# A nanobody against a Synergistota acylphosphatase, one substitution at a time

The starting design was a nanobody (VHH) of 115 residues, modelled against an exposed set of strands and a neighbouring loop on an acylphosphatase from Synergistota. Nothing here was measured at the bench: every structure and binding effect was a computational prediction.

Target sequence: MTLIRKRFLVMGTVQGVGFRHFAARMAMKFGVTGWVRNLPDGAVEVHAQGEREAMDKMEQWLRKGPSSATVTRLVVLETPLKDGESSFAIRHH

Starting nanobody: QVQLQESGGGLVQAGGSLRLSCAVSGITVSGANLYWYRQAPGKQRELVAIILTRGTTFYADSAKGRFTISRDNTKNTVYLQMDNLKPEDTAVYYCNALKGIKDYWGQGTQVTVSS

Predicted structure:
Amino acid sequence: MTLIRKRFLVMGTVQGVGFRHFAARMAMKFGVTGWVRNLPDGAVEVHAQGEREAMDKMEQWLRKGPSSATVTRLVVLETPLKDGESSFAIRHH
Amino acid sequence: QVQLQESGGGLVQAGGSLRLSCAVSGITVSGANLYWYRQAPGKQRELVAIILTRGTTFYADSAKGRFTISRDNTKNTVYLQMDNLKPEDTAVYYCNALKGIKDYWGQGTQVTVSS
């Protein structure tokens, strides 16, 4: 089992449109752990960890978002693995 | 017209420092997400650093701890302070602004780090 972890910054009209709830639902569907939050400047930040195939699916979804959102840019950053992570959470800070 | 003009590149020895500047006209830097990218010969353009509208910053792993993005809203200018430079930092560095759906790029400035 080879896990990878990425940090995503989702730009666009992405807050106030259900993005965080849809992201959590998709993460659970794909088997991805981590968390999502709104940033004060209007972006959505996603930390995601999983196997490469699952992470590819999560990244593809994040580039589009739910139909209510408009994603104008997705920034992808590598990040160290986090031991013991077993869920995907919505954070408020 | 929107223009982004990078400056401050050049030749520097490994371990040295450079400060890149990106003078912006036609939009305000306070209302845009601002990025530095770089491209080495034969490689794809890669993200280096981000500063968002409220000042939150993010860095690529290769830059973290060595590079600092900042902006001066009064001069409408974005900076990249590069410390402890390495030969692998050799690249053309590009300033980039995203405002709404509009994507603006500078023409780049060459940074060359000699061993």
């Amino acid at each position: 089992m080879t896990l990878i972890r990425k940090r995503f910054l989702v730009m666009g009209t992405v807050q106030g449109v259900g993005f965080r709830h849809f992201a959590a639902r998709m993460a659970m569907k794909f088997g991805v752990t981590g968390w999502v939050r709104n940033l004060p400047d209007g972006a959505v930040e996603v930390h995601a960890q999983g196997e490469r195939e699952a992470m590819d699916k999560m990244e593809q979804w994040l580039r589009k978002g739910p139909s209510s959102a408009t994603v104008t840019r997705l920034v992808v950053l590598e990040t160290p693995l986090k031991d013991g992570e077993s869920s995907f959470a919505i954070r408020h800070h | 017209q929107v223009q982004l003009q990078e400056s401050g590149g050049g030749l520097v020895q490994a371990g040295g420092s450079l400060r890149l500047s990106c003078a912006v006209s036609g939009i305000t830097v306070s209302g845009a997400n601002l990025y530095w990218y770089r491209q080495a010969p034969g490689k794809q353009r890669e993200l280096v650093a981000i500063i968002l509208t409220r000042g939150t910053t993010f860095y690529a792993d290769s830059a973290k701890g060595r590079f600092t993005i900042s902006r001066d809203n009064t001069k409408n200018t974005v900076y990249l302070q590069m410390d402890n430079l390495k030969p692998e930092d050799t690249a053309v560095y590009y300033c980039n602004a995203l405002k709404g759906i509009k994507d603006y790029w500078g023409q780049g400035t060459q940074v060359t780090v000699s061993s």

Let us begin with how it sat, numbering each chain sequentially rather than by an antibody scheme. In the binder's CDR2, Ile50 rested on the target's Val75, Leu52 on Met11 and Asp41, and Phe58 on Arg7, Leu9 and Leu39. The binder's Arg54 and Thr56 met the target loop carrying Pro40 and Asp41. Meanwhile, Tyr35 from CDR1 and Asn96, Leu98 and Asp103 from CDR3 gathered around the target's Arg73.

A script chose each substitution and applied it to the best design so far, which we will call the parent sequence.

## Trial 1: p.Arg54Gly

We start in CDR2, where the binder's Arg54 lay against the target's Pro40 and Asp41. It was through p.Arg54Gly that the binder was modified, and its predicted affinity fell sharply. The variant could not be placed on the target with confidence. Glycine probably gave up both the packing and a positive charge near Asp41, while making the loop more flexible.

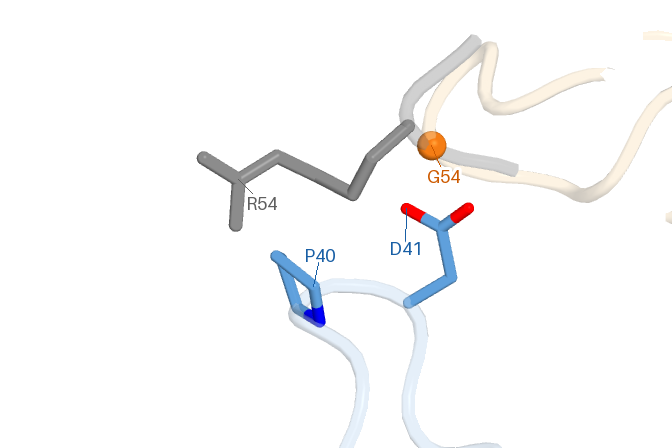
The p.Arg54Gly site near the target's Pro40 and Asp41, with the old side chain gray, the new one orange and target residues blue. These views use one predicted model apiece and draw its polar contacts as dashes; the text counts only contacts that most of the models share.

## Trial 2: p.Asn96Gln

In CDR3, the binder's Asn96 hydrogen-bonded to the target's Arg73, and p.Asn96Gln lengthened it by one carbon. The predicted binding outlook was strongly negative. No dependable model of the complex emerged. Since the amide group was retained, the likely problem was reach, with glutamine too long for the same bond.

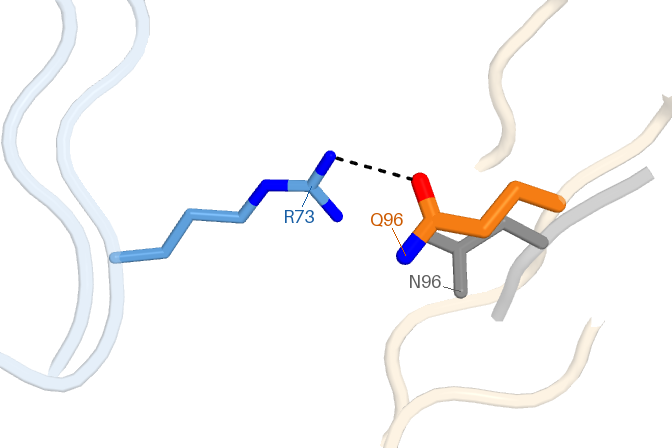
The p.Asn96Gln substitution beside the target's Arg73.

## Trial 3: p.Phe58Glu

Next, p.Phe58Glu replaced the CDR2 ring that covered the target's Arg7, Leu9 and Leu39. In the calculations, this appeared to compromise binding severely, and the binder's position became uncertain. You might expect glutamate to pair with Arg7, but it probably made a poor cover for the leucines and may have been repelled by the target's nearby Glu45.

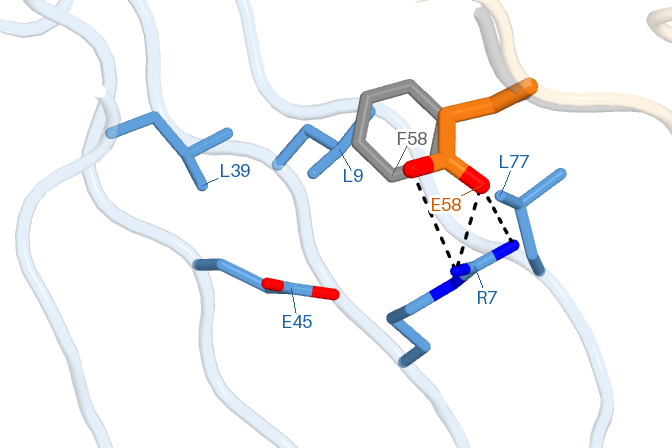
The p.Phe58Glu substitution among the target's Arg7, Leu9, Leu39, Glu45 and Leu77.

## Trial 4: p.Ile50Val

The binder's Ile50, in CDR2, pressed against the target's Val75. With p.Ile50Val, the binder lost a single carbon, and its computed affinity dropped steeply. No convincing bound arrangement remained. Both residues are hydrophobic and branched, so this spot seemed to need a close fit as well as a nonpolar surface.

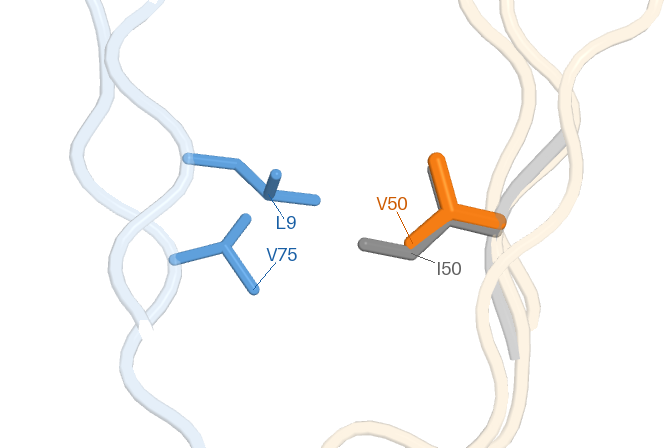
The p.Ile50Val substitution near the target's Leu9 and Val75.

## Trial 5: p.Thr53Lys

The binder's Thr53, also in CDR2, only grazed the target's Asp41. For p.Thr53Lys, the predicted binding outlook was negative. Lysine likewise just brushed Asp41 and formed no salt bridge. The contacts did not explain the loss, though threonine's branched shape may have helped set the loop.

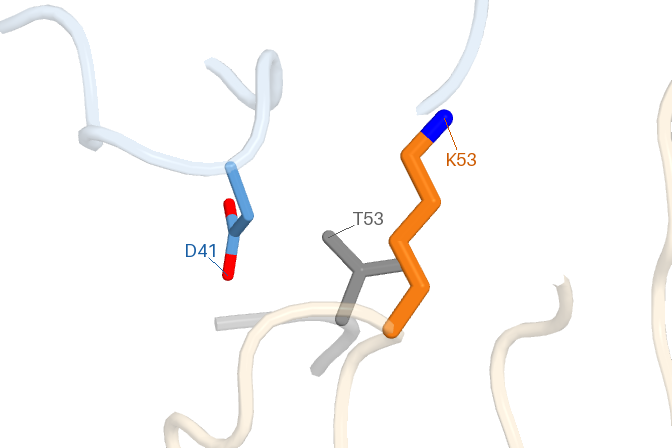
The p.Thr53Lys substitution beside the target's Asp41.

## Trial 6: p.Gly31Ser

Over in CDR1, the binder's Gly31 had no lasting contact with the target. According to the modelling, p.Gly31Ser appeared to boost binding, and the variant became the parent sequence. Serine made no lasting contact either, so the interface offered no explanation. Replacing a flexible glycine may have steadied the loop.

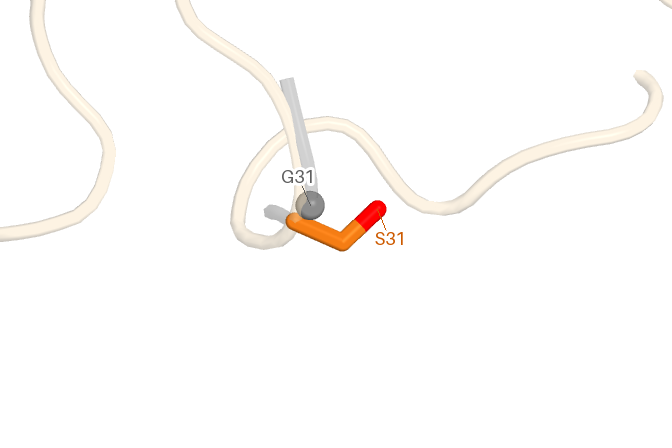
The p.Gly31Ser substitution, with no target residue close enough to be drawn.

## Trial 7: p.Thr53Ser

In this parent sequence, the binder's Thr53 shared a backbone-mediated hydrogen bond with the target's Asp41. The binder was modified through p.Thr53Ser, and its predicted affinity fell. Serine kept a hydroxyl but lost the bond, making only glancing contact with Asp41. Like lysine, it lacks threonine's branch, which again suggested a role in shaping the loop.

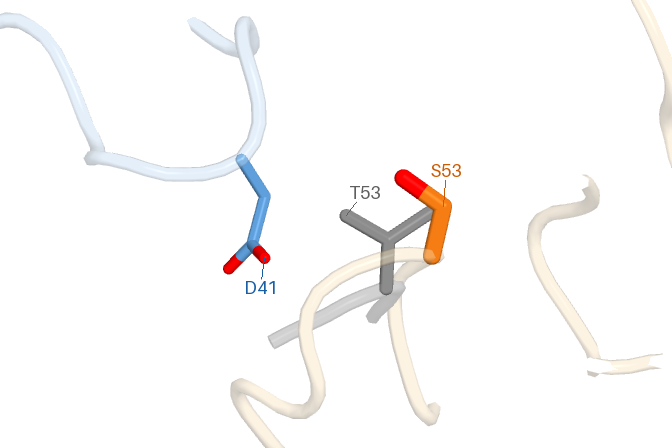
The p.Thr53Ser substitution next to the target's Asp41.

## Trial 8: p.Asp103Tyr

Now to the salt bridge between the binder's Asp103, in CDR3, and the target's Arg73. With p.Asp103Tyr, the computed outlook for binding was very poor. The model no longer settled on a trustworthy complex. Tyrosine can stack against arginine, but here a bulky neutral ring was apparently no replacement for a compact negative charge.

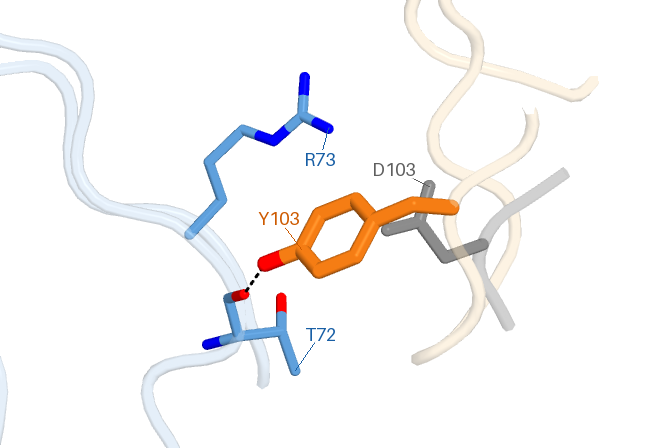
The p.Asp103Tyr substitution near the target's Thr72 and Arg73.

## Trial 9: p.Thr57Ile

The binder's Thr57 sat between two contacting residues of CDR2 without consistently touching the target itself. In the predictions, p.Thr57Ile appeared to strengthen binding, and it joined Ser31 in the parent sequence. Isoleucine gained no consistent contact, leaving the cause open. It favors extended backbones and might have helped support its neighbours.

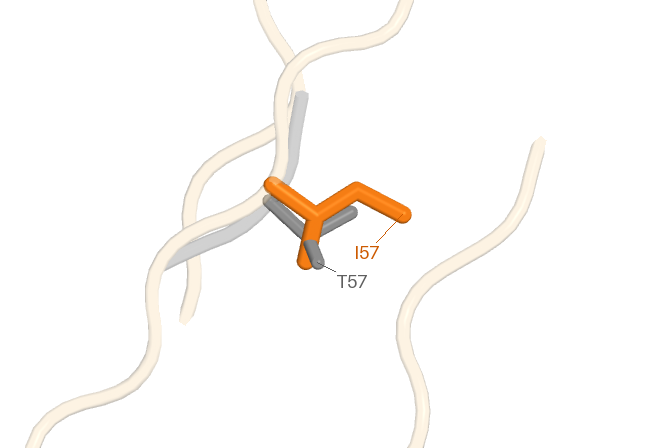
The p.Thr57Ile substitution, with no target residue near enough to be shown.

## Trial 10: p.Leu52Ile

The binder's Leu52, in CDR2, nestled against the target's Met11 and Asp41. Through p.Leu52Ile the side chain was swapped for its isomer, and predicted affinity plunged. The binder had no reliable placement. Size and hydrophobicity were essentially unchanged, so moving the branch closer to the backbone probably spoiled the fit.

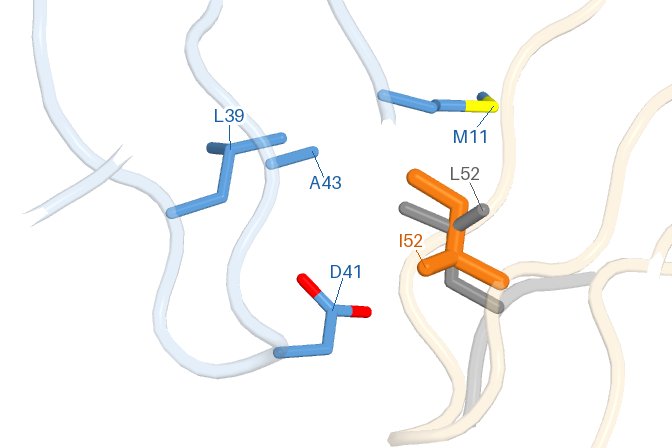
The p.Leu52Ile substitution among the target's Met11, Leu39, Asp41 and Ala43.

## Trial 11: p.Gly55Arg

Further along CDR2, the binder's Gly55 used its backbone to hydrogen-bond to the target's Asp41. For p.Gly55Arg, the predicted binding outlook was neutral, and the parent sequence stayed as it was. Arginine preserved that bond and added nothing, presumably because its side chain pointed away from the target.

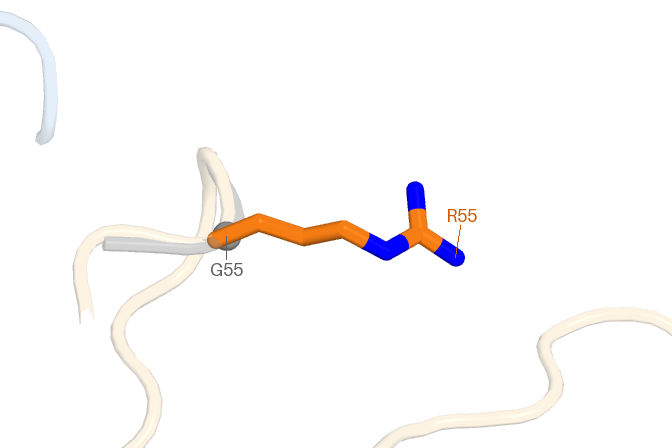
The p.Gly55Arg substitution, with no target residue close enough to be drawn.

## Trial 12: p.Leu98Gln

Back in CDR3, the binder's Leu98 leaned on the target's Arg73. By the calculations, p.Leu98Gln appeared to improve binding, and it was carried into the parent sequence. Glutamine still lay against Arg73 and also hydrogen-bonded to the target's Thr72. The likely advantage was that its carbon stem kept the packing while its amide found a polar partner.

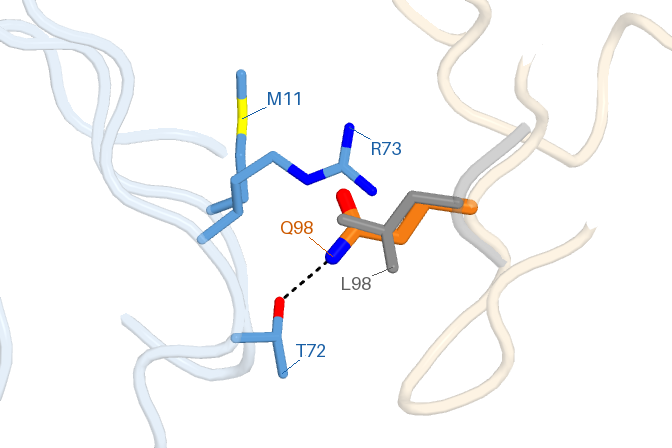
The p.Leu98Gln substitution near the target's Met11, Thr72 and Arg73.

## Trial 13: p.Ile50Lys

We return to the binder's Ile50 and its contact with the target's Val75. This time the modification was p.Ile50Lys, and expected affinity fell heavily. No credible complex was found. Lysine probably brought a charge into a hydrophobic patch and, like valine, failed to reproduce isoleucine's fit.

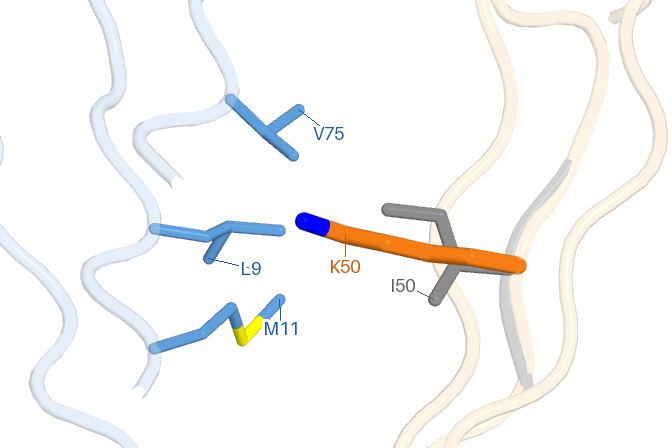
The p.Ile50Lys variant laid onto the earlier design's pose, near the target's Leu9, Met11 and Val75.

## Trial 14: p.Tyr35His

The binder's Tyr35, in CDR1, set its ring against the target's Arg73. The modelled binding outlook for p.Tyr35His was strongly negative. Histidine kept that contact and even hydrogen-bonded to Arg73, but the binder's Leu52 lost its packing on the target's Met11. The smaller ring may have shifted the interface, at a cost the new bond could not repay.

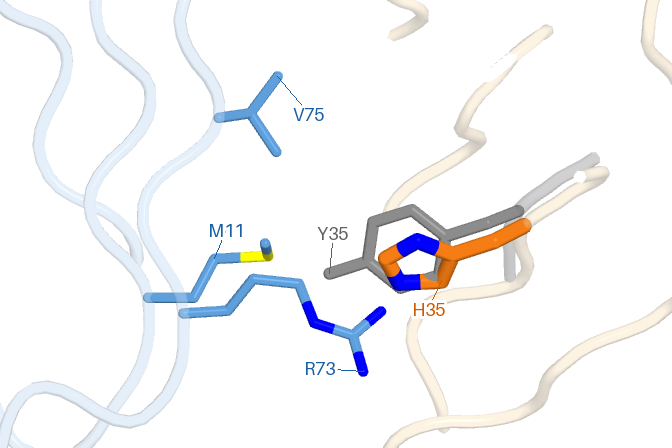
The p.Tyr35His substitution near the target's Met11, Arg73 and Val75.

## Trial 15: p.Gly100Tyr

In CDR3, the binder's Gly100 just skimmed the target's Thr72. In the modelling, p.Gly100Tyr appeared to be neutral for binding, and it was not kept. Yet tyrosine spread over the target's Gly12, Thr13 and Thr72 and hydrogen-bonded to Thr13. Those contacts did not account for the result, although strain in the loop could have offset them.

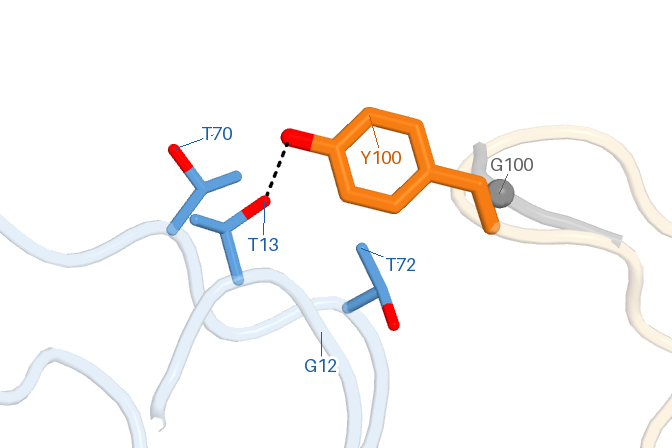
The p.Gly100Tyr substitution near the target's Gly12, Thr13, Thr70 and Thr72.

## Trial 16: p.Tyr35Phe

Consider again the binder's Tyr35, resting on the target's Arg73. With p.Tyr35Phe only the hydroxyl was removed, and predicted affinity fell, though less than with histidine. Phenylalanine touched both Arg73 and the target's Met11, but the binder's Leu52 again lost Met11. Both replacements therefore suggested that the full tyrosine helped keep the neighbouring packing in place.

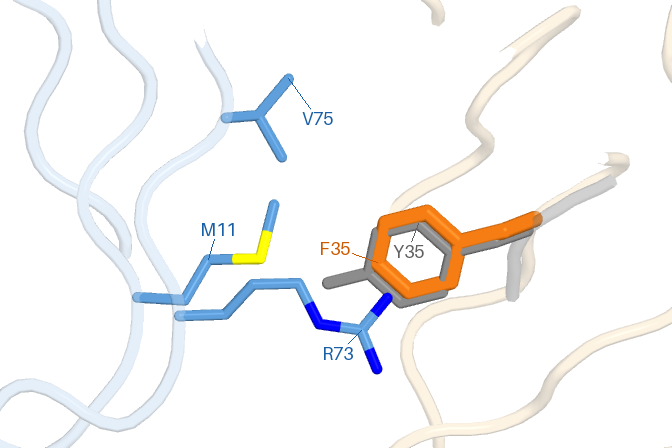
The p.Tyr35Phe substitution near the target's Met11, Arg73 and Val75.

## What the predictions favored

The best design came from trial 12 and carried p.Gly31Ser, p.Thr57Ile and p.Leu98Gln. Its interface was modelled with confidence, and its predicted binding was far better than that of the start.

Final nanobody: QVQLQESGGGLVQAGGSLRLSCAVSGITVSSANLYWYRQAPGKQRELVAIILTRGTIFYADSAKGRFTISRDNTKNTVYLQMDNLKPEDTAVYYCNAQKGIKDYWGQGTQVTVSS

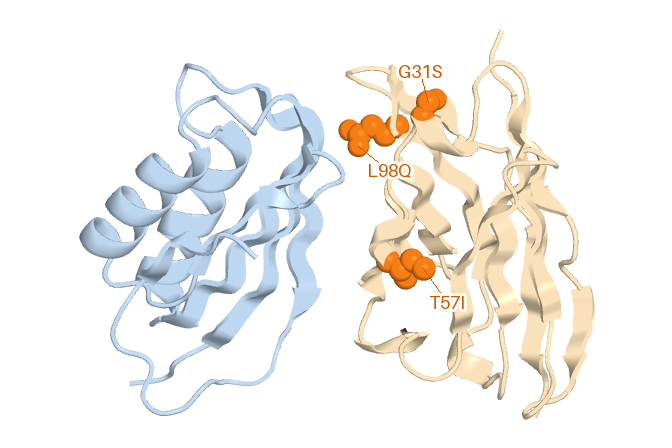
The whole final complex, with the target pale blue, the binder pale orange and the side chains that differ from the start as orange spheres.

So what did this target want? Around its Arg73, the predictions favored a binder with tyrosine at 35, a short amide at 96 and a negative charge at 103, along with glutamine at 98 reaching the target's Thr72. The binder's framework Tyr37 also hydrogen-bonded to Arg73 in the final model, but was never varied.

Across the target's Leu9, Met11, Leu39 and Val75, they favored closely fitted hydrophobic side chains: the binder's Ile50, Leu52 and Phe58. At the target's Asp41, they favored keeping Thr53 and Arg54 in a CDR2 turn whose backbone, together with Thr56, supplied hydrogen bonds. Away from direct contact, they preferred serine at 31 and isoleucine at 57, for uncertain reasons.

The changes to avoid, by these predictions, were charges at the binder's 50 and 58, loss of the charged side chains at 54 and 103, and even conservative swaps at 35, 50, 52, 53 and 96. Extra bulk at 55 or 100 was tolerated but brought no gain. Above all, the predictions favored preserving the fit of the core, since a new contact helped only when that fit survived.